# Tuning an antibody Fv against an ArsR/SmtB transcription factor

The starting design is an antibody Fv that sits across a helix and a neighbouring strand region of its target, an ArsR/SmtB family transcription factor from Roseobacteraceae. All structures and outcomes here are computed, not measured, and each effect comes from comparing the scores of predicted interfaces.

Target sequence: MSNVDTVFSSLAHPVRRQILERLLDGPNTVNQLGADHDVSPGAISQHLKVLEQAGMIRRTLRGRQHLIELEKRGFQPVVSWVERYATFWNSNFISLGAFINREDSDEP

Starting design: VH: QVQLVQSGAEVKKPGASVKVSCKAFGYTFTEYFIHWVRQAPGQGLEWVGWIYIELGLTNYAQKFQGRVTMTRDTSISTAYMELSRLRSDDTAVYYCARPNRDYDNMDIWGQGTMVTVSS VL: DIQMTQSPSSVSASVGDRVTIACRASESVVDILNWYQQRPGKAPQLLIYANSRLQSGVPSRFSGSGSGTDFTLTINSLQPEDFATYYCQQVGISTDTFGGGTKLEIK

A model of the two together, with the target as the first chain:
Amino acid sequence: MSNVDTVFSSLAHPVRRQILERLLDGPNTVNQLGADHDVSPGAISQHLKVLEQAGMIRRTLRGRQHLIELEKRGFQPVVSWVERYATFWNSNFISLGAFINREDSDEP
Amino acid sequence: QVQLVQSGAEVKKPGASVKVSCKAFGYTFTEYFIHWVRQAPGQGLEWVGWIYIELGLTNYAQKFQGRVTMTRDTSISTAYMELSRLRSDDTAVYYCARPNRDYDNMDIWGQGTMVTVSS
Amino acid sequence: DIQMTQSPSSVSASVGDRVTIACRASESVVDILNWYQQRPGKAPQLLIYANSRLQSGVPSRFSGSGSGTDFTLTINSLQPEDFATYYCQQVGISTDTFGGGTKLEIK
């Protein structure tokens, strides 16, 4: 499976997206993530296994506890893929805008 | 009705490879992890690794990195563990197990596959 | 990797005795500990999950307690069928880890 496919697939589950959104606010323990969602700690653990192996999160060891945080580089394949379509959309919008402006400038 | 059925016993020489299969019944195979755990004669349980079936993502215990490969074939609901460059201390019973999605506990185990490595 | 220290490695006890088995984890990752019973020649079977919850069909003489890094399994009023080896397992994010096991022998 390509890196792009892996990243997109890891994001396809709503709980995994909710975890990532919570981590935007900073590092969390597994128990904190479980308490913030209507999902058992065991289900959270399994989603974190998927996200970590997909490169979307990382663990930082503080003392004897692990903090979960976003891996910024993990999003790059999705960002790059989306930007290709954003360029396509902007190009089409720019073309429509130029057409509309051309109609206005042709009037005396 | 939920069960995991493993392939039969294997006898191998040092340096060979072995591939153990684990066929799943009675549940949606792609929605679960499969873990592999081994037990040498008279010894304790040793975690080998897991595979997340839907995506084929794997993670292995450091001891097995570079020698183990876990795969699956979703069309026949079967997971595989292949161990290469076998040594006599790889002689063990190899289990596949499925964790519960809500509690991440291994509540379903295969019957085990004895792999014997001898010269 | 997480280290699990399980003690004792073996214990000899009589029917009716109370037996306590301990597990200590080097780290607290998920705070979920499972206990398995393994009878000779059989696959392991889940006994207790999520620190203290009994699996369906497990007799009430078994109990689990603890949190964080220190956990215990207690068997009250030991029965002959409890002759087995017991393993703890801490749920991790990257990897899972089993304790070394405790062999329970009936006197």

Numbering runs sequentially along each chain, without an antibody scheme. VH F33, W50 and Y52 lie against the helix face formed by target Q46, K49, V50 and Q53, while CDR-H3 hydrogen-bonds near the start of that helix. VH D104 and VL D96 form salt bridges with target K49. To one side, the VL loops reach target R59, R64 and H66. Each design is made from the best one so far, called the parent sequence.

## VH Y103F

What happens when this CDR-H3 tyrosine loses its hydroxyl? The design is superior by the score, and Y103F enters the parent sequence. The tyrosine only grazes target S40 and G42, and the phenylalanine just brushes G42. Removing a polar group with no partner may help, but these light contacts do not explain the gain.

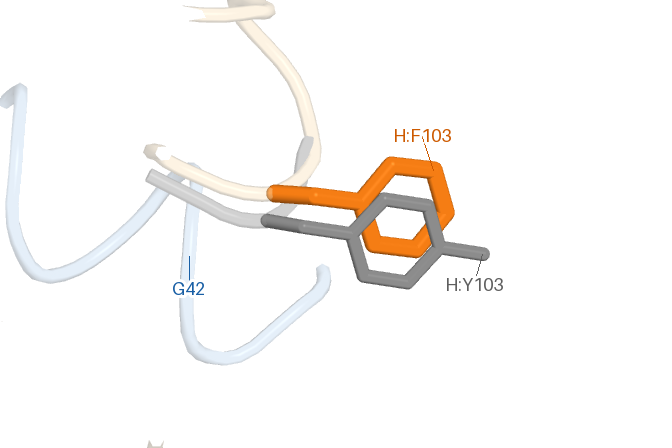
VH Y103F beside target G42, with the old side chain gray, the new one orange and the target blue. Throughout, dashed lines are the polar contacts of just the one model drawn; a bond that most other predictions lack is treated as absent in the text.

## VH D104F

Can a phenyl ring take over from the next residue in CDR-H3, an aspartate? By the score, D104F is far inferior. The aspartate rests against target G42 and Q46, hydrogen-bonds to S45 and pairs with the charge of K49. Phenylalanine is bulkier and offers neither polar interaction, which probably explains the drop. The variant cannot be placed reliably, so its own contacts are unknown.

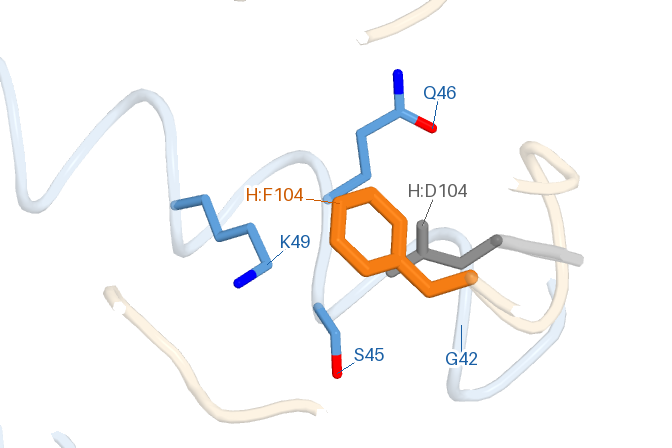
VH D104F with target G42, S45, Q46 and K49.

## VH W50E

How does glutamate fare in place of the CDR-H2 tryptophan? It proves far inferior to the parent sequence, and the prediction settles on no dependable arrangement. The tryptophan lies against target K49 and Q53. An acid might seem a natural partner for lysine, but the result suggests that this position needs a broad ring to support those long side chains.

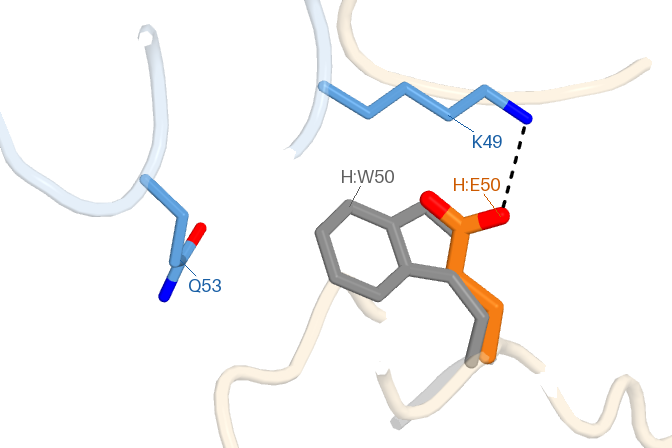
VH W50E with target K49 and Q53.

## VL S94T

Does an added methyl group matter at this CDR-L3 serine? It does: S94T is inferior by the score. Serine hydrogen-bonds to target E52 and R59, whereas threonine keeps no lasting contact in this design. The hydroxyl is still present, so the likely difficulty is fitting a branched side chain into the same place.

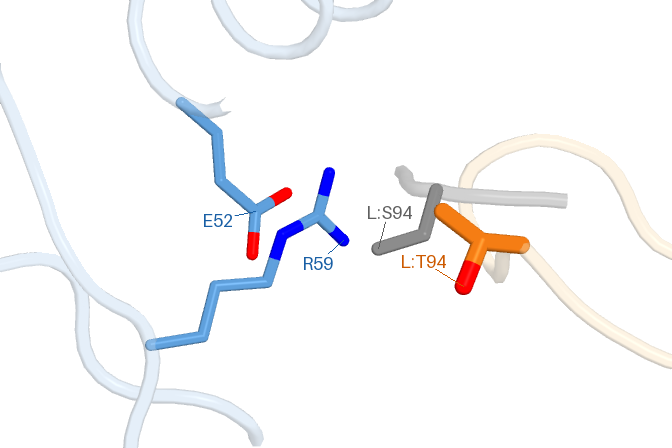
VL S94T with target E52 and R59.

## VH D104I and VL V30N

What follows from an isoleucine in CDR-H3 together with an asparagine in CDR-L1? The pair is far inferior, with no trustworthy placement on the target. Isoleucine cannot reproduce the bonds from VH D104 to target S45 and K49. Asparagine brings a polar group to where VL V30 rests on the target's own V30 and S45. Their effects cannot be separated, although D104F suggests that losing the aspartate could be enough.

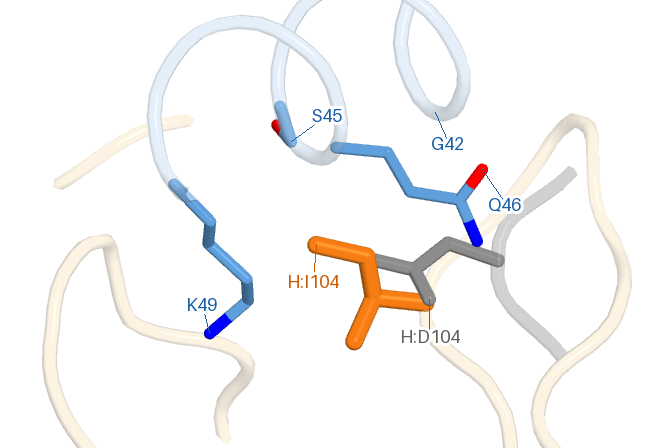
VH D104I with target G42, S45, Q46 and K49.

## VH R101P and N105S

How does CDR-H3 respond to a proline at 101 and a serine at 105? This design scores as superior, and both substitutions join the parent sequence. VH R101 hydrogen-bonds to target Q46 through its backbone, while the proline only skims G42, A43 and Q46. Neither residue at VH 105 steadily touches the target, and the backbone bond from VL G92 to target K49 disappears.

The contacts therefore do not account for the gain. Proline may stiffen the loop in a useful shape, but neither substitution is tested alone.

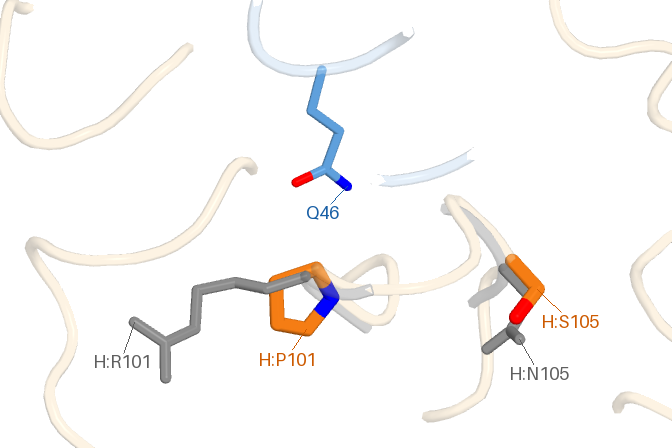
VH R101P and N105S with target Q46.

## VH L57I and VL V29T

What do modest changes in CDR-H2 and CDR-L1, leucine to isoleucine and valine to threonine, do together? They leave the design inferior by the score. VH I57 keeps the contact with target Q53 and adds T6, while VL T29 lies against target H66 as valine does. Backbone hydrogen bonds also appear from VH D102, VL S28 and VL G92 to target G42, R64 and K49, respectively. Nothing here explains the decline, a reminder that added contacts need not mean a better design.

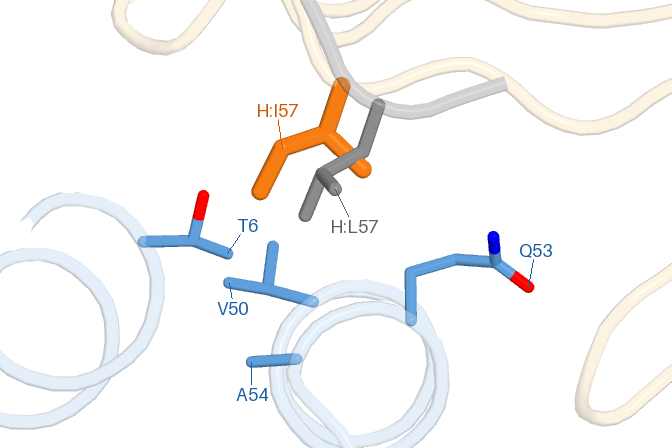
VH L57I with target T6, V50, Q53 and A54.

## VH P99V and P101I

What if both CDR-H3 prolines become branched hydrophobic residues? The score is about level, and the parent sequence stays as it is. VH V99 grazes target Q46 just as proline does. VH I101 gains a backbone hydrogen bond to that glutamine while VH D104 loses its own, so the changes may offset each other. Proline does not appear essential at either position.

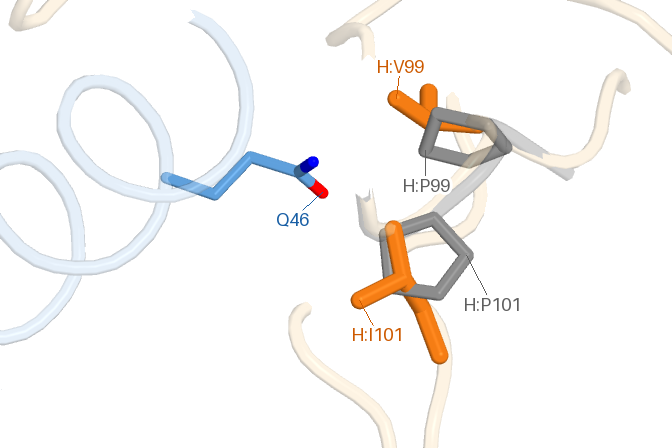
VH P99V and P101I with target Q46.

## VH Y52A

What comes of trimming this CDR-H2 tyrosine to alanine? The result is far inferior by the score. The ring covers target V50, which alanine no longer reaches. VH N100 also loses its backbone bond to target Q46, and VH D104 stops resting on that residue, although VH D102 gains a backbone bond to target G42. The ring seems both to bury a hydrophobic spot and to help seat CDR-H3.

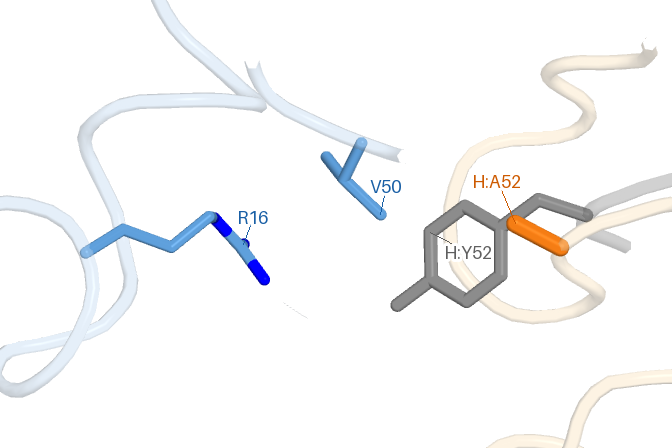
VH Y52A with target R16 and V50.

## VH Y52K and VL V29Q

Can lysine and glutamine, both long and polar, serve at these CDR-H2 and CDR-L1 positions? The score puts this design far below the parent sequence, and its position on the target is uncertain. In the parent sequence, VH Y52 meets target V50 and VL V29 meets target H66. A charge in place of the ring plausibly suits V50 poorly, consistent with Y52A, but the glutamine may contribute too.

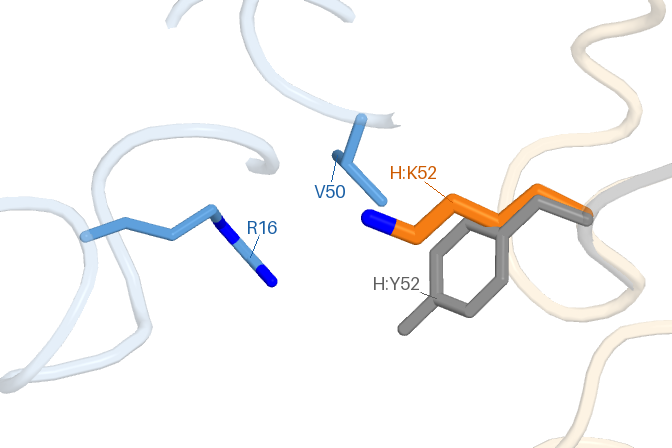
VH Y52K laid onto the earlier design's pose, with target R16 and V50.

## VL G92Y

What does a tyrosine bring in place of this CDR-L3 glycine? G92Y is inferior by the score. Glycine's backbone hydrogen-bonds to target S45, whereas tyrosine leans on target V30 and H66. VL S28 gains a backbone bond to target R64, but VH D104 loses its hydrogen bond to target Q46 and VL I93 leaves target I68. Making room for the ring may cost more than its packing returns.

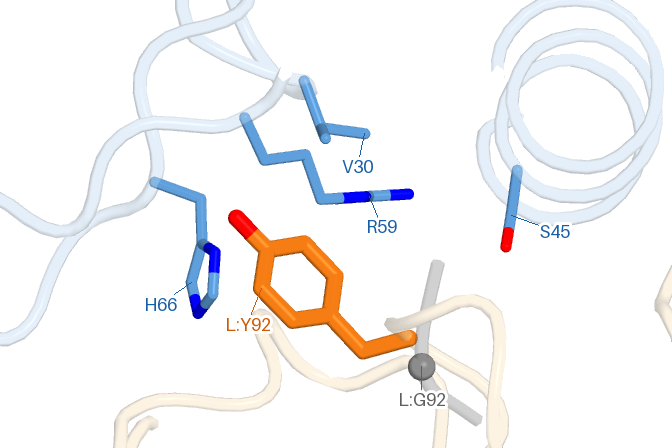
VL G92Y with target V30, S45, R59 and H66.

## VH Y52F and VL S94T

How does removing the CDR-H2 tyrosine's hydroxyl combine with threonine in CDR-L3? Together they are inferior to the parent sequence. VH F52 still covers target V50, and this time VL T94 keeps serine's hydrogen bond to target R59 while also touching E52. These contacts offer no clear cause. S94T is unfavorable alone in an earlier parent sequence, so the result cannot show whether the tyrosine hydroxyl matters.

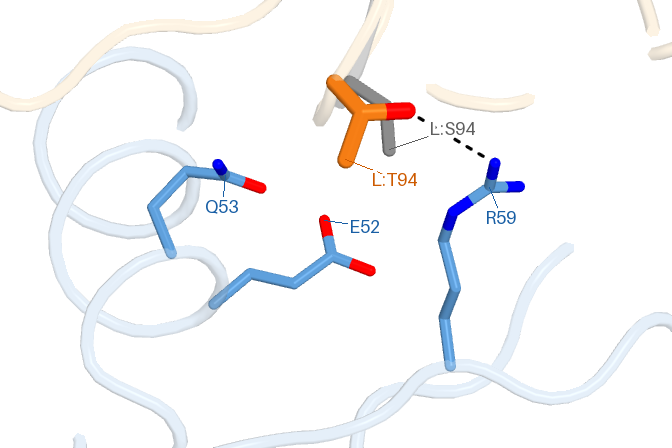
VL S94T with target E52, Q53 and R59.

## VH P99I and N100K

What is the effect of isoleucine and lysine side by side in CDR-H3? The design comes out far inferior, and no reliable complex emerges. In the parent sequence, VH P99 brushes target Q46 and the backbone of VH N100 hydrogen-bonds to it. Valine is tolerated at 99 in an earlier pair, so suspicion falls on the lysine, which might reshape the loop. The larger isoleucine cannot be ruled out.

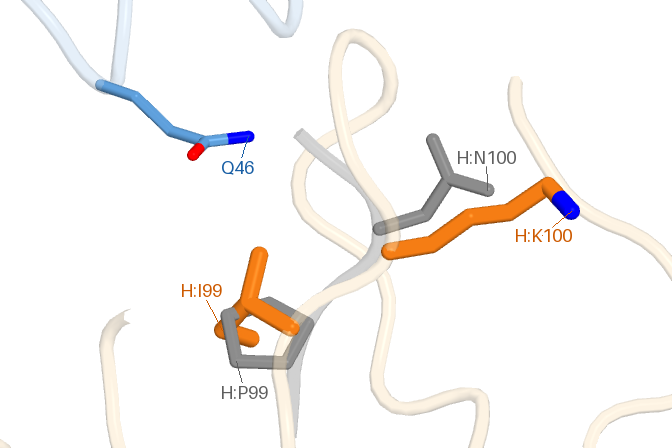
VH P99I and N100K with target Q46.

## VL S94M

How does a flexible methionine compare with the CDR-L3 serine? By the score, it is inferior. It trades the hydrogen bond to target R59 for packing against K49, E52 and Q53. VL G92 regains its backbone bond to target K49, but VL D96 loses its salt bridge there, and VL E27 and I93 stop packing against target H66 and I68, respectively. Along with the threonine designs, this suggests that the site prefers a small polar residue.

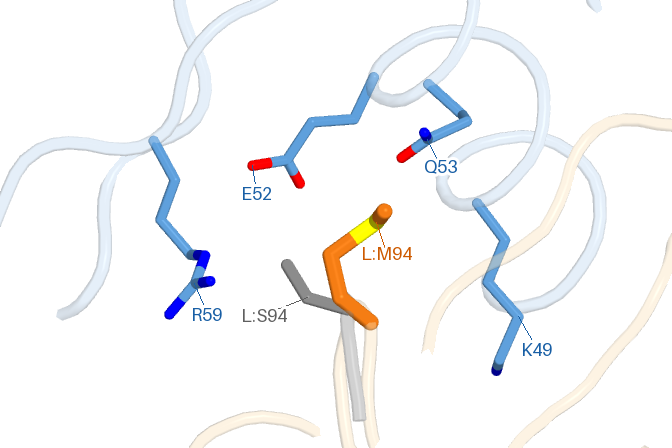
VL S94M with target K49, E52, Q53 and R59.

## VL V29E

What happens when this CDR-L1 valine becomes glutamate? V29E is superior by the score and is carried forward. Valine rests on target H66, whereas glutamate lies along target R64 and bonds to it backbone to backbone. VL S28 takes over from VL E27 in packing and hydrogen-bonding with target H66. At target Q46, VH P101 gains a backbone bond as VH D104 loses a hydrogen bond.

A negative charge may suit the nearby arginine, but no salt bridge is seen, and the gain could come from the rearranged loop contacts.

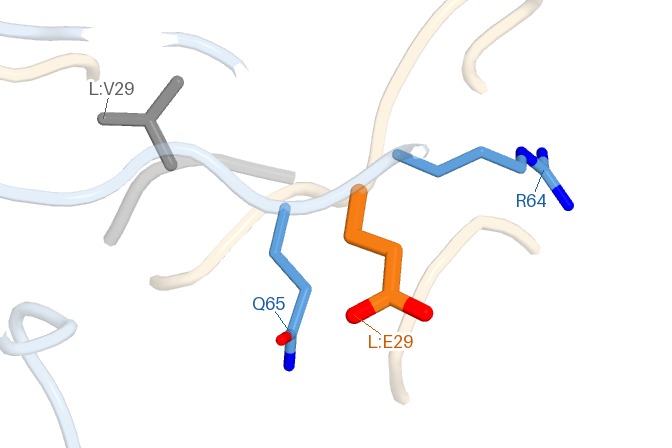
VL V29E with target R64 and Q65, the old binder laid onto the new pose.

## What this target wants from a binder

The best design carries VH R101P, Y103F and N105S with VL V29E. It is far superior to the start by the score, and its interface is predicted with confidence.

Final design: VH: QVQLVQSGAEVKKPGASVKVSCKAFGYTFTEYFIHWVRQAPGQGLEWVGWIYIELGLTNYAQKFQGRVTMTRDTSISTAYMELSRLRSDDTAVYYCARPNPDFDSMDIWGQGTMVTVSS VL: DIQMTQSPSSVSASVGDRVTIACRASESEVDILNWYQQRPGKAPQLLIYANSRLQSGVPSRFSGSGSGTDFTLTINSLQPEDFATYYCQQVGISTDTFGGGTKLEIK

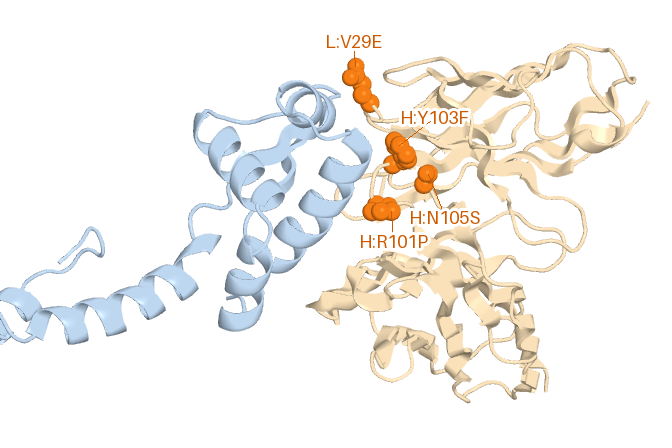
The whole final complex, with the target pale blue, the binder pale orange and side chains that differ from the start as orange spheres.

The predictions favor aromatic side chains against the target helix, with VH W50 on K49 and Q53 and VH Y52 on V50. VH F33 sits alongside them but is untested. They also favor a small acid at VH 104 to meet target S45 and K49, with VL D96 sharing the lysine. CDR-H3 grips target S40, A43 and Q46 largely through its backbone, so its shape probably matters. Asparagine at VH 100 is best kept, phenylalanine is preferred to tyrosine at 103, and P101 and S105 are favored as a pair.

In VL, the predictions favor glutamate at 29 beside target R64, glycine at 92 and serine at 94. They argue against adding bulk at those CDR-L3 positions, making VH 104 hydrophobic, or exchanging the CDR-H2 rings for small or charged side chains.